The target is invasion protein IagB from Burkholderiales: MKKLLAFVILASVSLQSWGYCFKEAAKRYSVDESLLRAIAKTENASFDPNLVRTSKEGWEFMGLMMVSSIWLPELKKFGIDRERLLEPCVNVNVGAWVLADGMHKYGRTWKAVGAYNTGKYSKDDDAQMRYINKVWKNLHGVNR

The starting design is a 64-residue minibinder: LFLPLYYLGYSEEEAKELYKEVKKMGGKTAKEKMKAQAKVGERKNMKEQGLDPDNPEDVKKFDE

Predicted complex (target, then binder):
């Protein structure tokens, strides 16, 4: 009875967040789990795995990590089409991979975090700084 | 507003080393510090792959 009750409590917490997906993806791509969660909260505060937004230029941003459709040609090489990209854990793993790609370029730095939003080669430093500040606020608030 | 490196996976010792290198580049604003940190990080990643960050051919190779 005590073990079953503790399992139910832990399972309920896990069902409200894709916690194991963030932990596993962070481990796989050698990024900080709290940072990855803070990026997800910045991109998708409701944690809606079906969220899709379209820019004026026609780029889509999809899922828990709001992964850009610009990645779809590369993702097809790994068997990830648009439908699969919306799967919660696939989306989180791709988001971690994108963050790690920016860190490959810029190192483990806040510029790599800004680049998650703007793209790795953007010269819009102000947009990167605004994004970094949003991620920082969500990272700080996660401990509350 | 200064953002700590610990959320980027740095130990205290690694962070001290990064700050020393960033200070050599002389950024004063938060944006300048961000760009200086990124330059130090890029150079470190290149060196870890055996690439010379001061060699343009190696920079092209790193960027693929």
């Amino acid at each position: 009875m005590k073990k079953l009750l503790a399992f139910v409590i832990l399972a309920s917490v896990s069902l409200q967040s894709w916690g194991y997906c963030f932990k596993e993806a962070a481990k796989r791509y050698s990024v900080d789990e709290s940072l990855l969660r803070a990026i997800a909260k910045t991109e998708n505060a409701s944690f809606d795995p079906n969220l899709v937004r379209t820019s004026k230029e026609g780029w889509e941003f999809m899922g828990l990590m709001m992964v850009s459709s610009i990645w779809l040609p590369e993702l097809k090489k790994f068997g990830i089409d648009r439908e699969r990209l919306l799967e919660p854990c696939v989306n989180v793993n791709v988001g971690a991979w994108v963050l790690a790609d920016g860190m490959h370029k810029y190192g483990r730095t806040w510029k790599a975090v800004g680049a998650y939003n703007t793209g790795k080669y953007s010269k819009d430093d102000d947009a990167q700084m605004r994004y970094i500040n949003k991620v920082w606020k969500n990272l700080h608030g996660v401990n509350r | 507003l200064f953002l700590p490196l610990y959320y980027l996976g740095y130990s205290e010792e690694e962070a001290k080393e990064l700050y020393k290198e960033v200070k050599k580049m002389g950024g004063k604003t938060a944006k300048e510090k961000m760009k200086a940190q990124a330059k130090v990080g890029e150079r470190k990643n290149m060196k870890e792959q055996g690439l010379d960050p001061d060699n343009p051919e190696d920079v092209k190779k790193f960027d693929e």

The site is mostly helical. The binder's opening loop lies against target residues W110, I132, W136 and L139, with polar contacts to R108. Its second helix runs from the target's D125, D126 and M129 to H104 and K105, where its third helix also rests. Residues numbered above 100 always belong to the target, and every change is made to the binder's best version so far, called the reference. All structures and binding outcomes here come from computation, not measurement.

Is binding predicted to be tighter or looser after N45I, which replaces a second-helix asparagine hydrogen-bonded to the backbone of M103 and H104?

Looser, so the starting design remains the reference. The variant cannot be placed reliably on the target. Isoleucine's side chain makes no hydrogen bonds, which probably leaves that backbone without its partner.

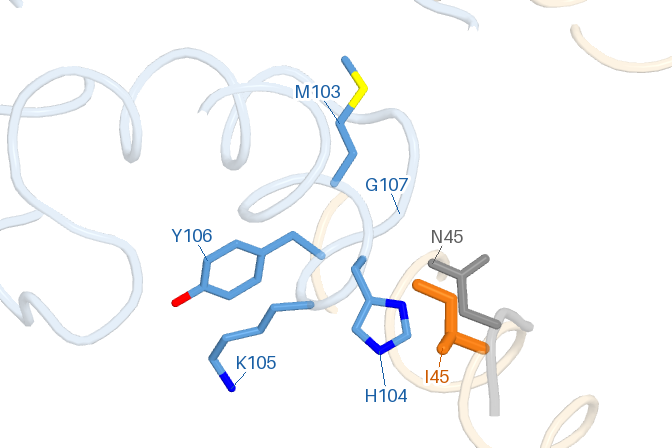
N45I is shown near M103 through G107, with the old side chain gray, the new one orange and target residues blue. Only one of the repeated predictions is pictured each time, with dashes for its possible hydrogen bonds; some don't hold up in repeat predictions, and the text doesn't count them.

What is the expected outcome of A30P, where the alanine near the start of the second helix only grazes M129?

Likely improved, and it becomes the reference. Proline also just grazes M129, while the binder's L5 gains contact with T109. Proline often suits a helix's first turn, so it may help by steadying the binder's shape.

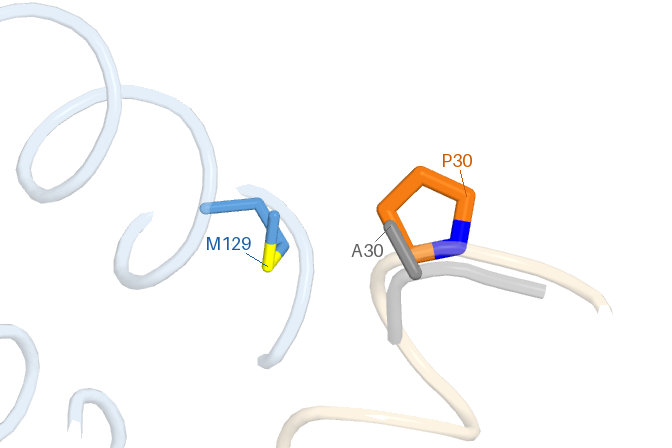
A30P is shown beside the target's M129.

Gain, loss or wash for L1Y with L5F, in the opening loop, where L1 brushes M129, I132, N133 and W136 and L5 rests on T109?

A large predicted loss, and both are dropped. No dependable binding arrangement emerges. The rings may be too bulky, though this trial cannot separate their effects.

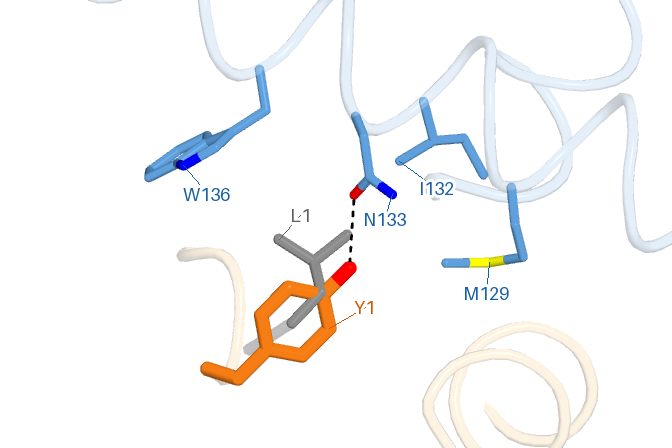
L1Y is shown with the target's M129, I132, N133 and W136.

Tighter or looser after G9L with K31R? The loop's G9 lightly touches the target's D32 and R108, while K31, in the second helix, lies against D125 and M129 and forms a salt bridge with D126.

Far looser in the prediction, with no convincing complex, so the reference stands. Arginine keeps the charge, which suggests that its different shape, or the loss of glycine's backbone freedom, is the trouble.

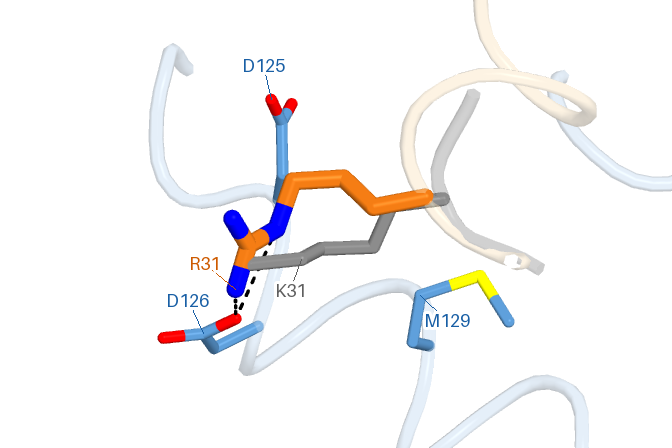
K31R is shown with the target's D125, D126 and M129.

How should M34P with E42Q compare with the reference? Both sit in the second helix, M34 against K111, D125, M129 and I132, and E42 in a salt bridge with K105.

Binding is expected to be severely impaired, and neither is kept. The variant finds no clear placement. Proline inside a helix can distort it, and glutamine lacks the charge that pairs with K105, so either could be responsible.

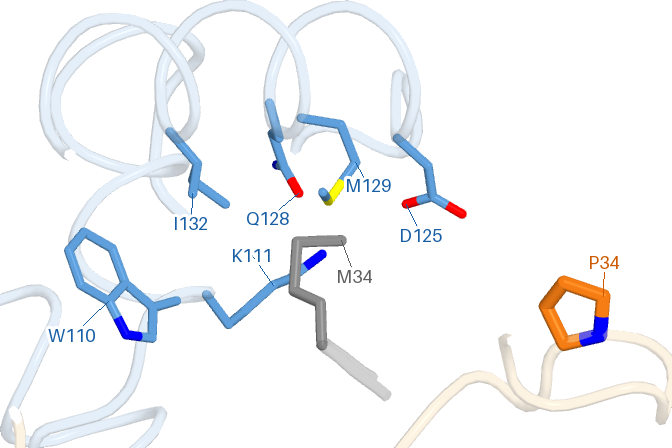
M34P, laid onto the earlier design's pose, is shown with W110, K111, D125, Q128, M129 and I132.

Is Q37E a gain, a loss or a wash, given that this second-helix glutamine leans on T109?

A predicted wash, so the reference keeps Q37. The similarly sized glutamate still leans on T109. The binder's G9 and E14 gain polar contacts with R108 and its K35 meets D125, while its L5 leaves T109, all without a clear net benefit.

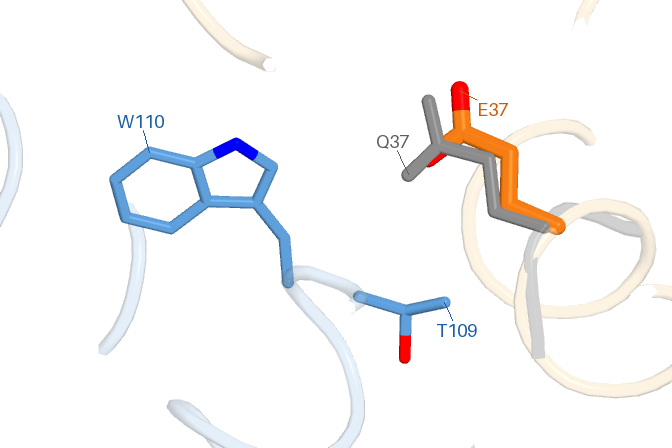
Q37E is shown beside the target's T109 and W110.

Does K31T with F62V tighten or loosen binding? K31 pairs with D126 and touches D125 and M129, while F62, in the third helix, covers H104 and K105.

It is predicted to loosen it greatly, and the pair is discarded. No trustworthy pose results. Shorter side chains plausibly give up a salt bridge at one end of the site and aromatic packing at the other.

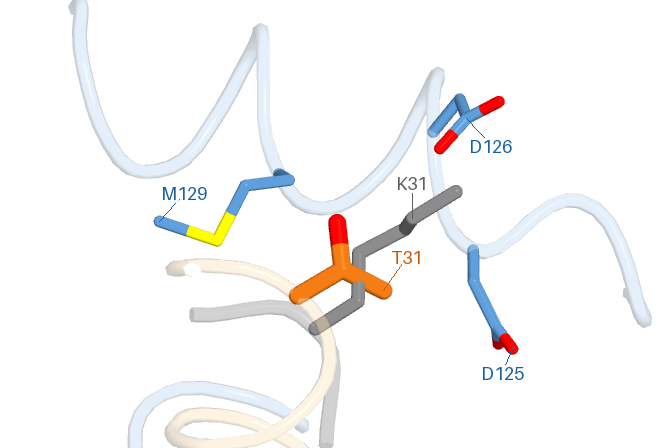
K31T is shown with the target's D125, D126 and M129.

What is expected of L3Y with L18M? The loop's L3 sits against W110, and L18, in the first helix, has no consistent target contact.

Binding is likely much improved, and both changes enter the reference. Y3 spreads across W110, I132, N133 and W136, with a hydrogen bond to N133 and a backbone one to W110. The binder's F2 gains W110 and M129, and its G9 forms a backbone hydrogen bond with R108. Tyrosine seems to suit a hydrophobic patch with a polar rim, but M18, which only skims T109, may also contribute.

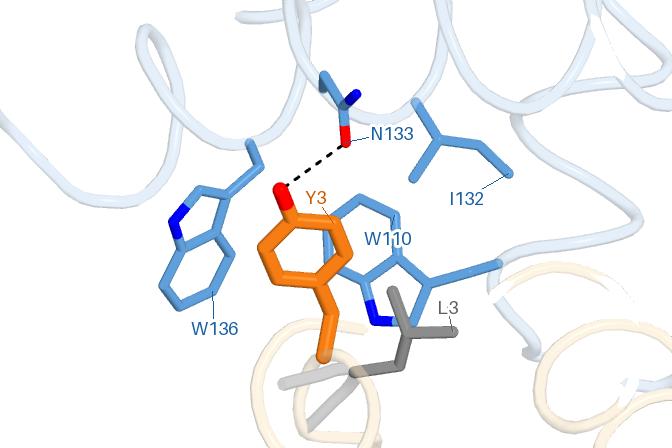
L3Y is shown with the target's W110, I132, N133 and W136.

A quick check on G26P, at a loop glycine with no lasting target contact: gain, loss or wash?

A computed wash, and it is not kept. Proline also stays clear of the target, and the bond from the binder's G9 to R108 disappears. This loop apparently tolerates stiffening.

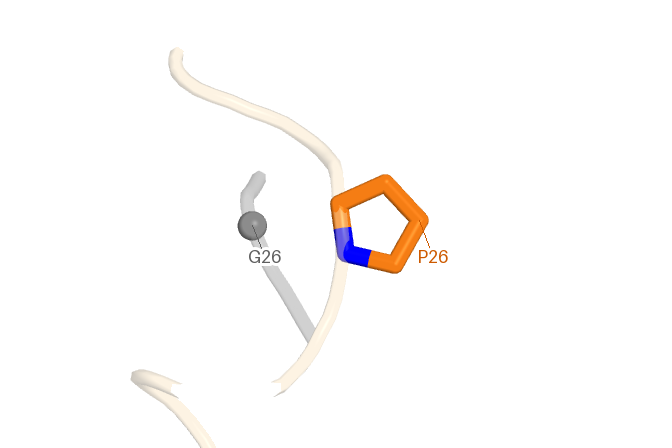
G26P is shown with no target residue close enough to draw.

Tighter or looser after Q49T, where the second-helix glutamine just reaches H104?

Neither, really, by prediction, so the reference is unchanged. Threonine makes no regular contact, suggesting that the faint touch on H104 matters little.

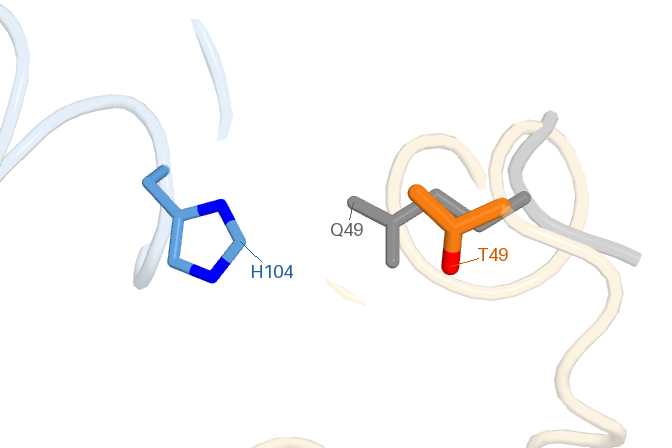
Q49T is shown near the target's H104.

How is Y3N with M34S expected to fare? Y3 contacts W110, I132, N133 and W136, and M34 nestles among K111, D125, Q128, M129 and I132.

Likely far worse than the reference, which stays. N3 loses steady contact, and S34 merely brushes K111, M129 and I132. The binder's L1 picks up W136, but its P4 and Y7 leave that residue, and Y7 leaves L139 too. Small polar side chains probably cannot cover this hydrophobic surface.

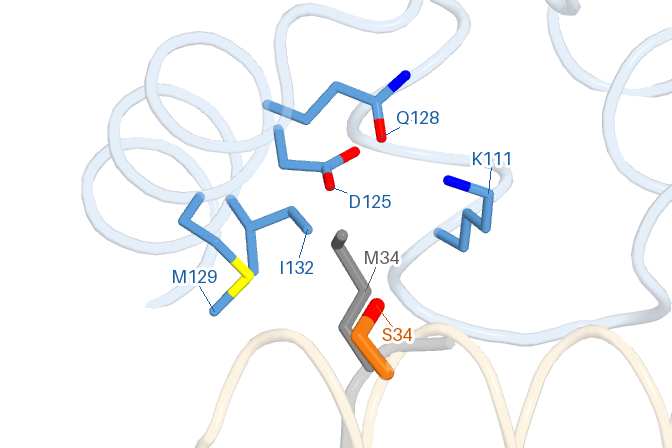
M34S is shown with the target's K111, D125, Q128, M129 and I132.

Gain, loss or wash for Q37E together with Q49T, where Q37 rests on T109 and Q49 grazes H104?

A predicted gain, and both are carried forward. E37 lightly touches Y106, T109 and W110, while T49 has no stable contact. These contacts do not explain the gain. Each change was neutral alone, although Q37E was tried on an earlier reference.

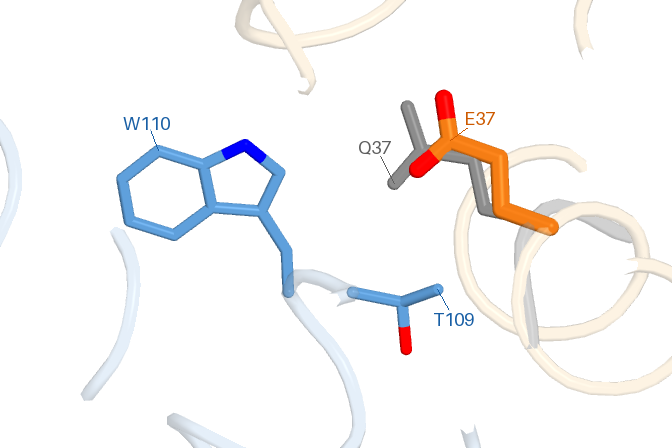
Q37E is shown with the target's T109 and W110.

Is binding tighter or looser with Y7A and E37I? The loop's Y7 lies on W136, L139 and H140, and E37 skims Y106, T109 and W110.

Much looser, as modelled, so neither is adopted. A7 loses its hold on the target, while I37 settles against T109. The binder's F2 also leaves W110, and its F62 leaves K105. Removing the ring is a plausible cause, but is not tested alone.

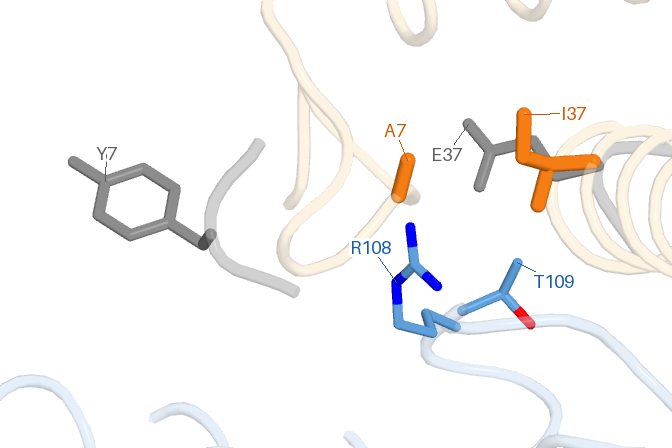
Y7A and E37I are shown near R108 and T109, with the old binder laid onto the new pose.

What is the expected result of E37R with E42S, given E37's light contacts with Y106, T109 and W110 and E42's salt bridge to K105?

Likely strongly impaired, and the reference holds. R37 grazes T109, and S42 hydrogen-bonds to the backbone of K105. The binder's F2 and Y3 both lose W110. Removing two negative charges and adding a positive one probably suits this basic stretch of the target poorly.

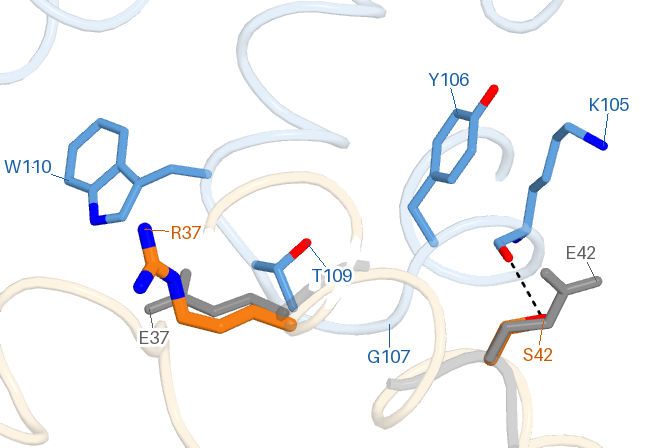
E42S and E37R are shown with the target's K105, Y106, G107, T109 and W110.

Is F62P a gain, a loss or a wash, where the phenylalanine sits against H104 and K105?

A large predicted loss, so F62 stays. The variant has no reliable placement. Proline removes the aromatic surface and may also disturb the third helix, and either effect could account for this.

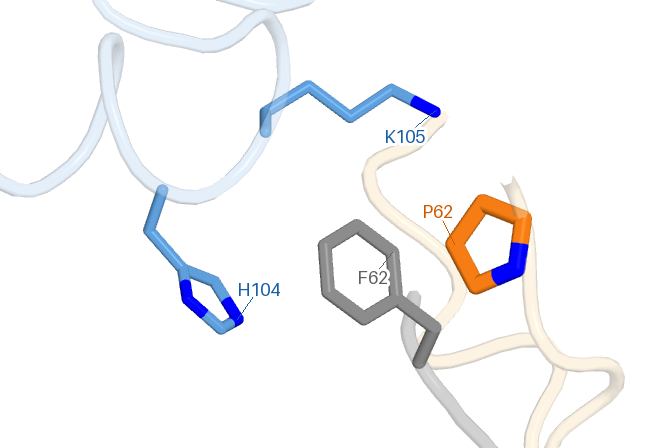
F62P, laid onto the earlier design's pose, is shown with H104 and K105.

Tighter or looser after K31Y with N45W? K31 touches D125 and M129 and pairs with D126, while N45 bonds to the backbone of M103 and H104.

Far looser by prediction, with no credible complex, and neither is kept. Bulky rings probably cannot reproduce these polar contacts, which fits the earlier losses involving both positions.

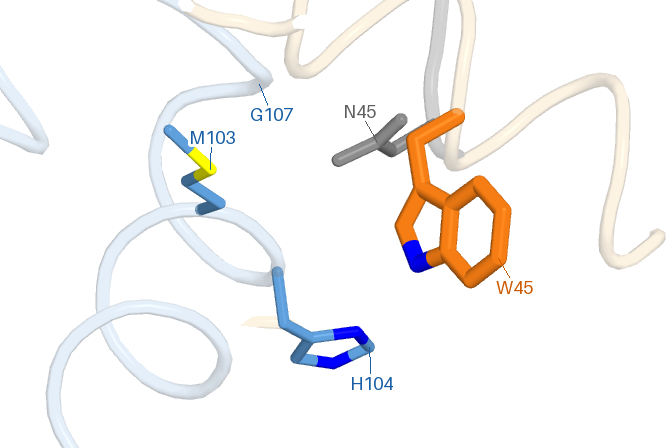
N45W, laid onto the earlier design's pose, is shown with M103, H104 and G107.

Which design is best overall?

The one carrying L3Y, L18M, A30P, Q37E and Q49T, which is predicted to bind far better than the start, with a confidently modelled interface: LFYPLYYLGYSEEEAKEMYKEVKKMGGKTPKEKMKAEAKVGERKNMKETGLDPDNPEDVKKFDE

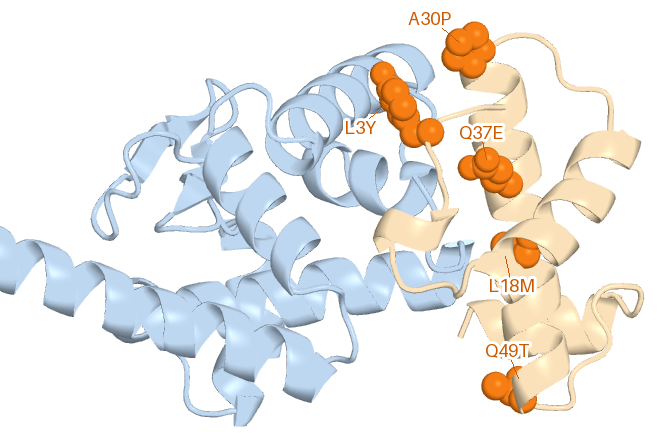
The final complex is shown with the target pale blue, the binder pale orange and side chains that differ from the start as orange spheres.

What does this target want from a binder?

The predictions favor aromatic side chains at binder positions 3 and 7, covering the surface from W110 to W136 and L139, with a hydrogen bond to N133. They favor a long hydrophobic residue at 34 against M129 and I132, lysine at 31 for D126, and an acid at 42 for K105. That evidence comes from paired changes, whereas single changes support asparagine at 45 for the target's backbone, phenylalanine at 62 over H104 and K105, and proline at 30. Glutamate at 37 with threonine at 49 is also favored.

The predictions disfavor shrinking the hydrophobic anchors, removing the charge pairs, adding bulk indiscriminately to the opening loop, and placing proline at helical contact positions such as 34 and 62.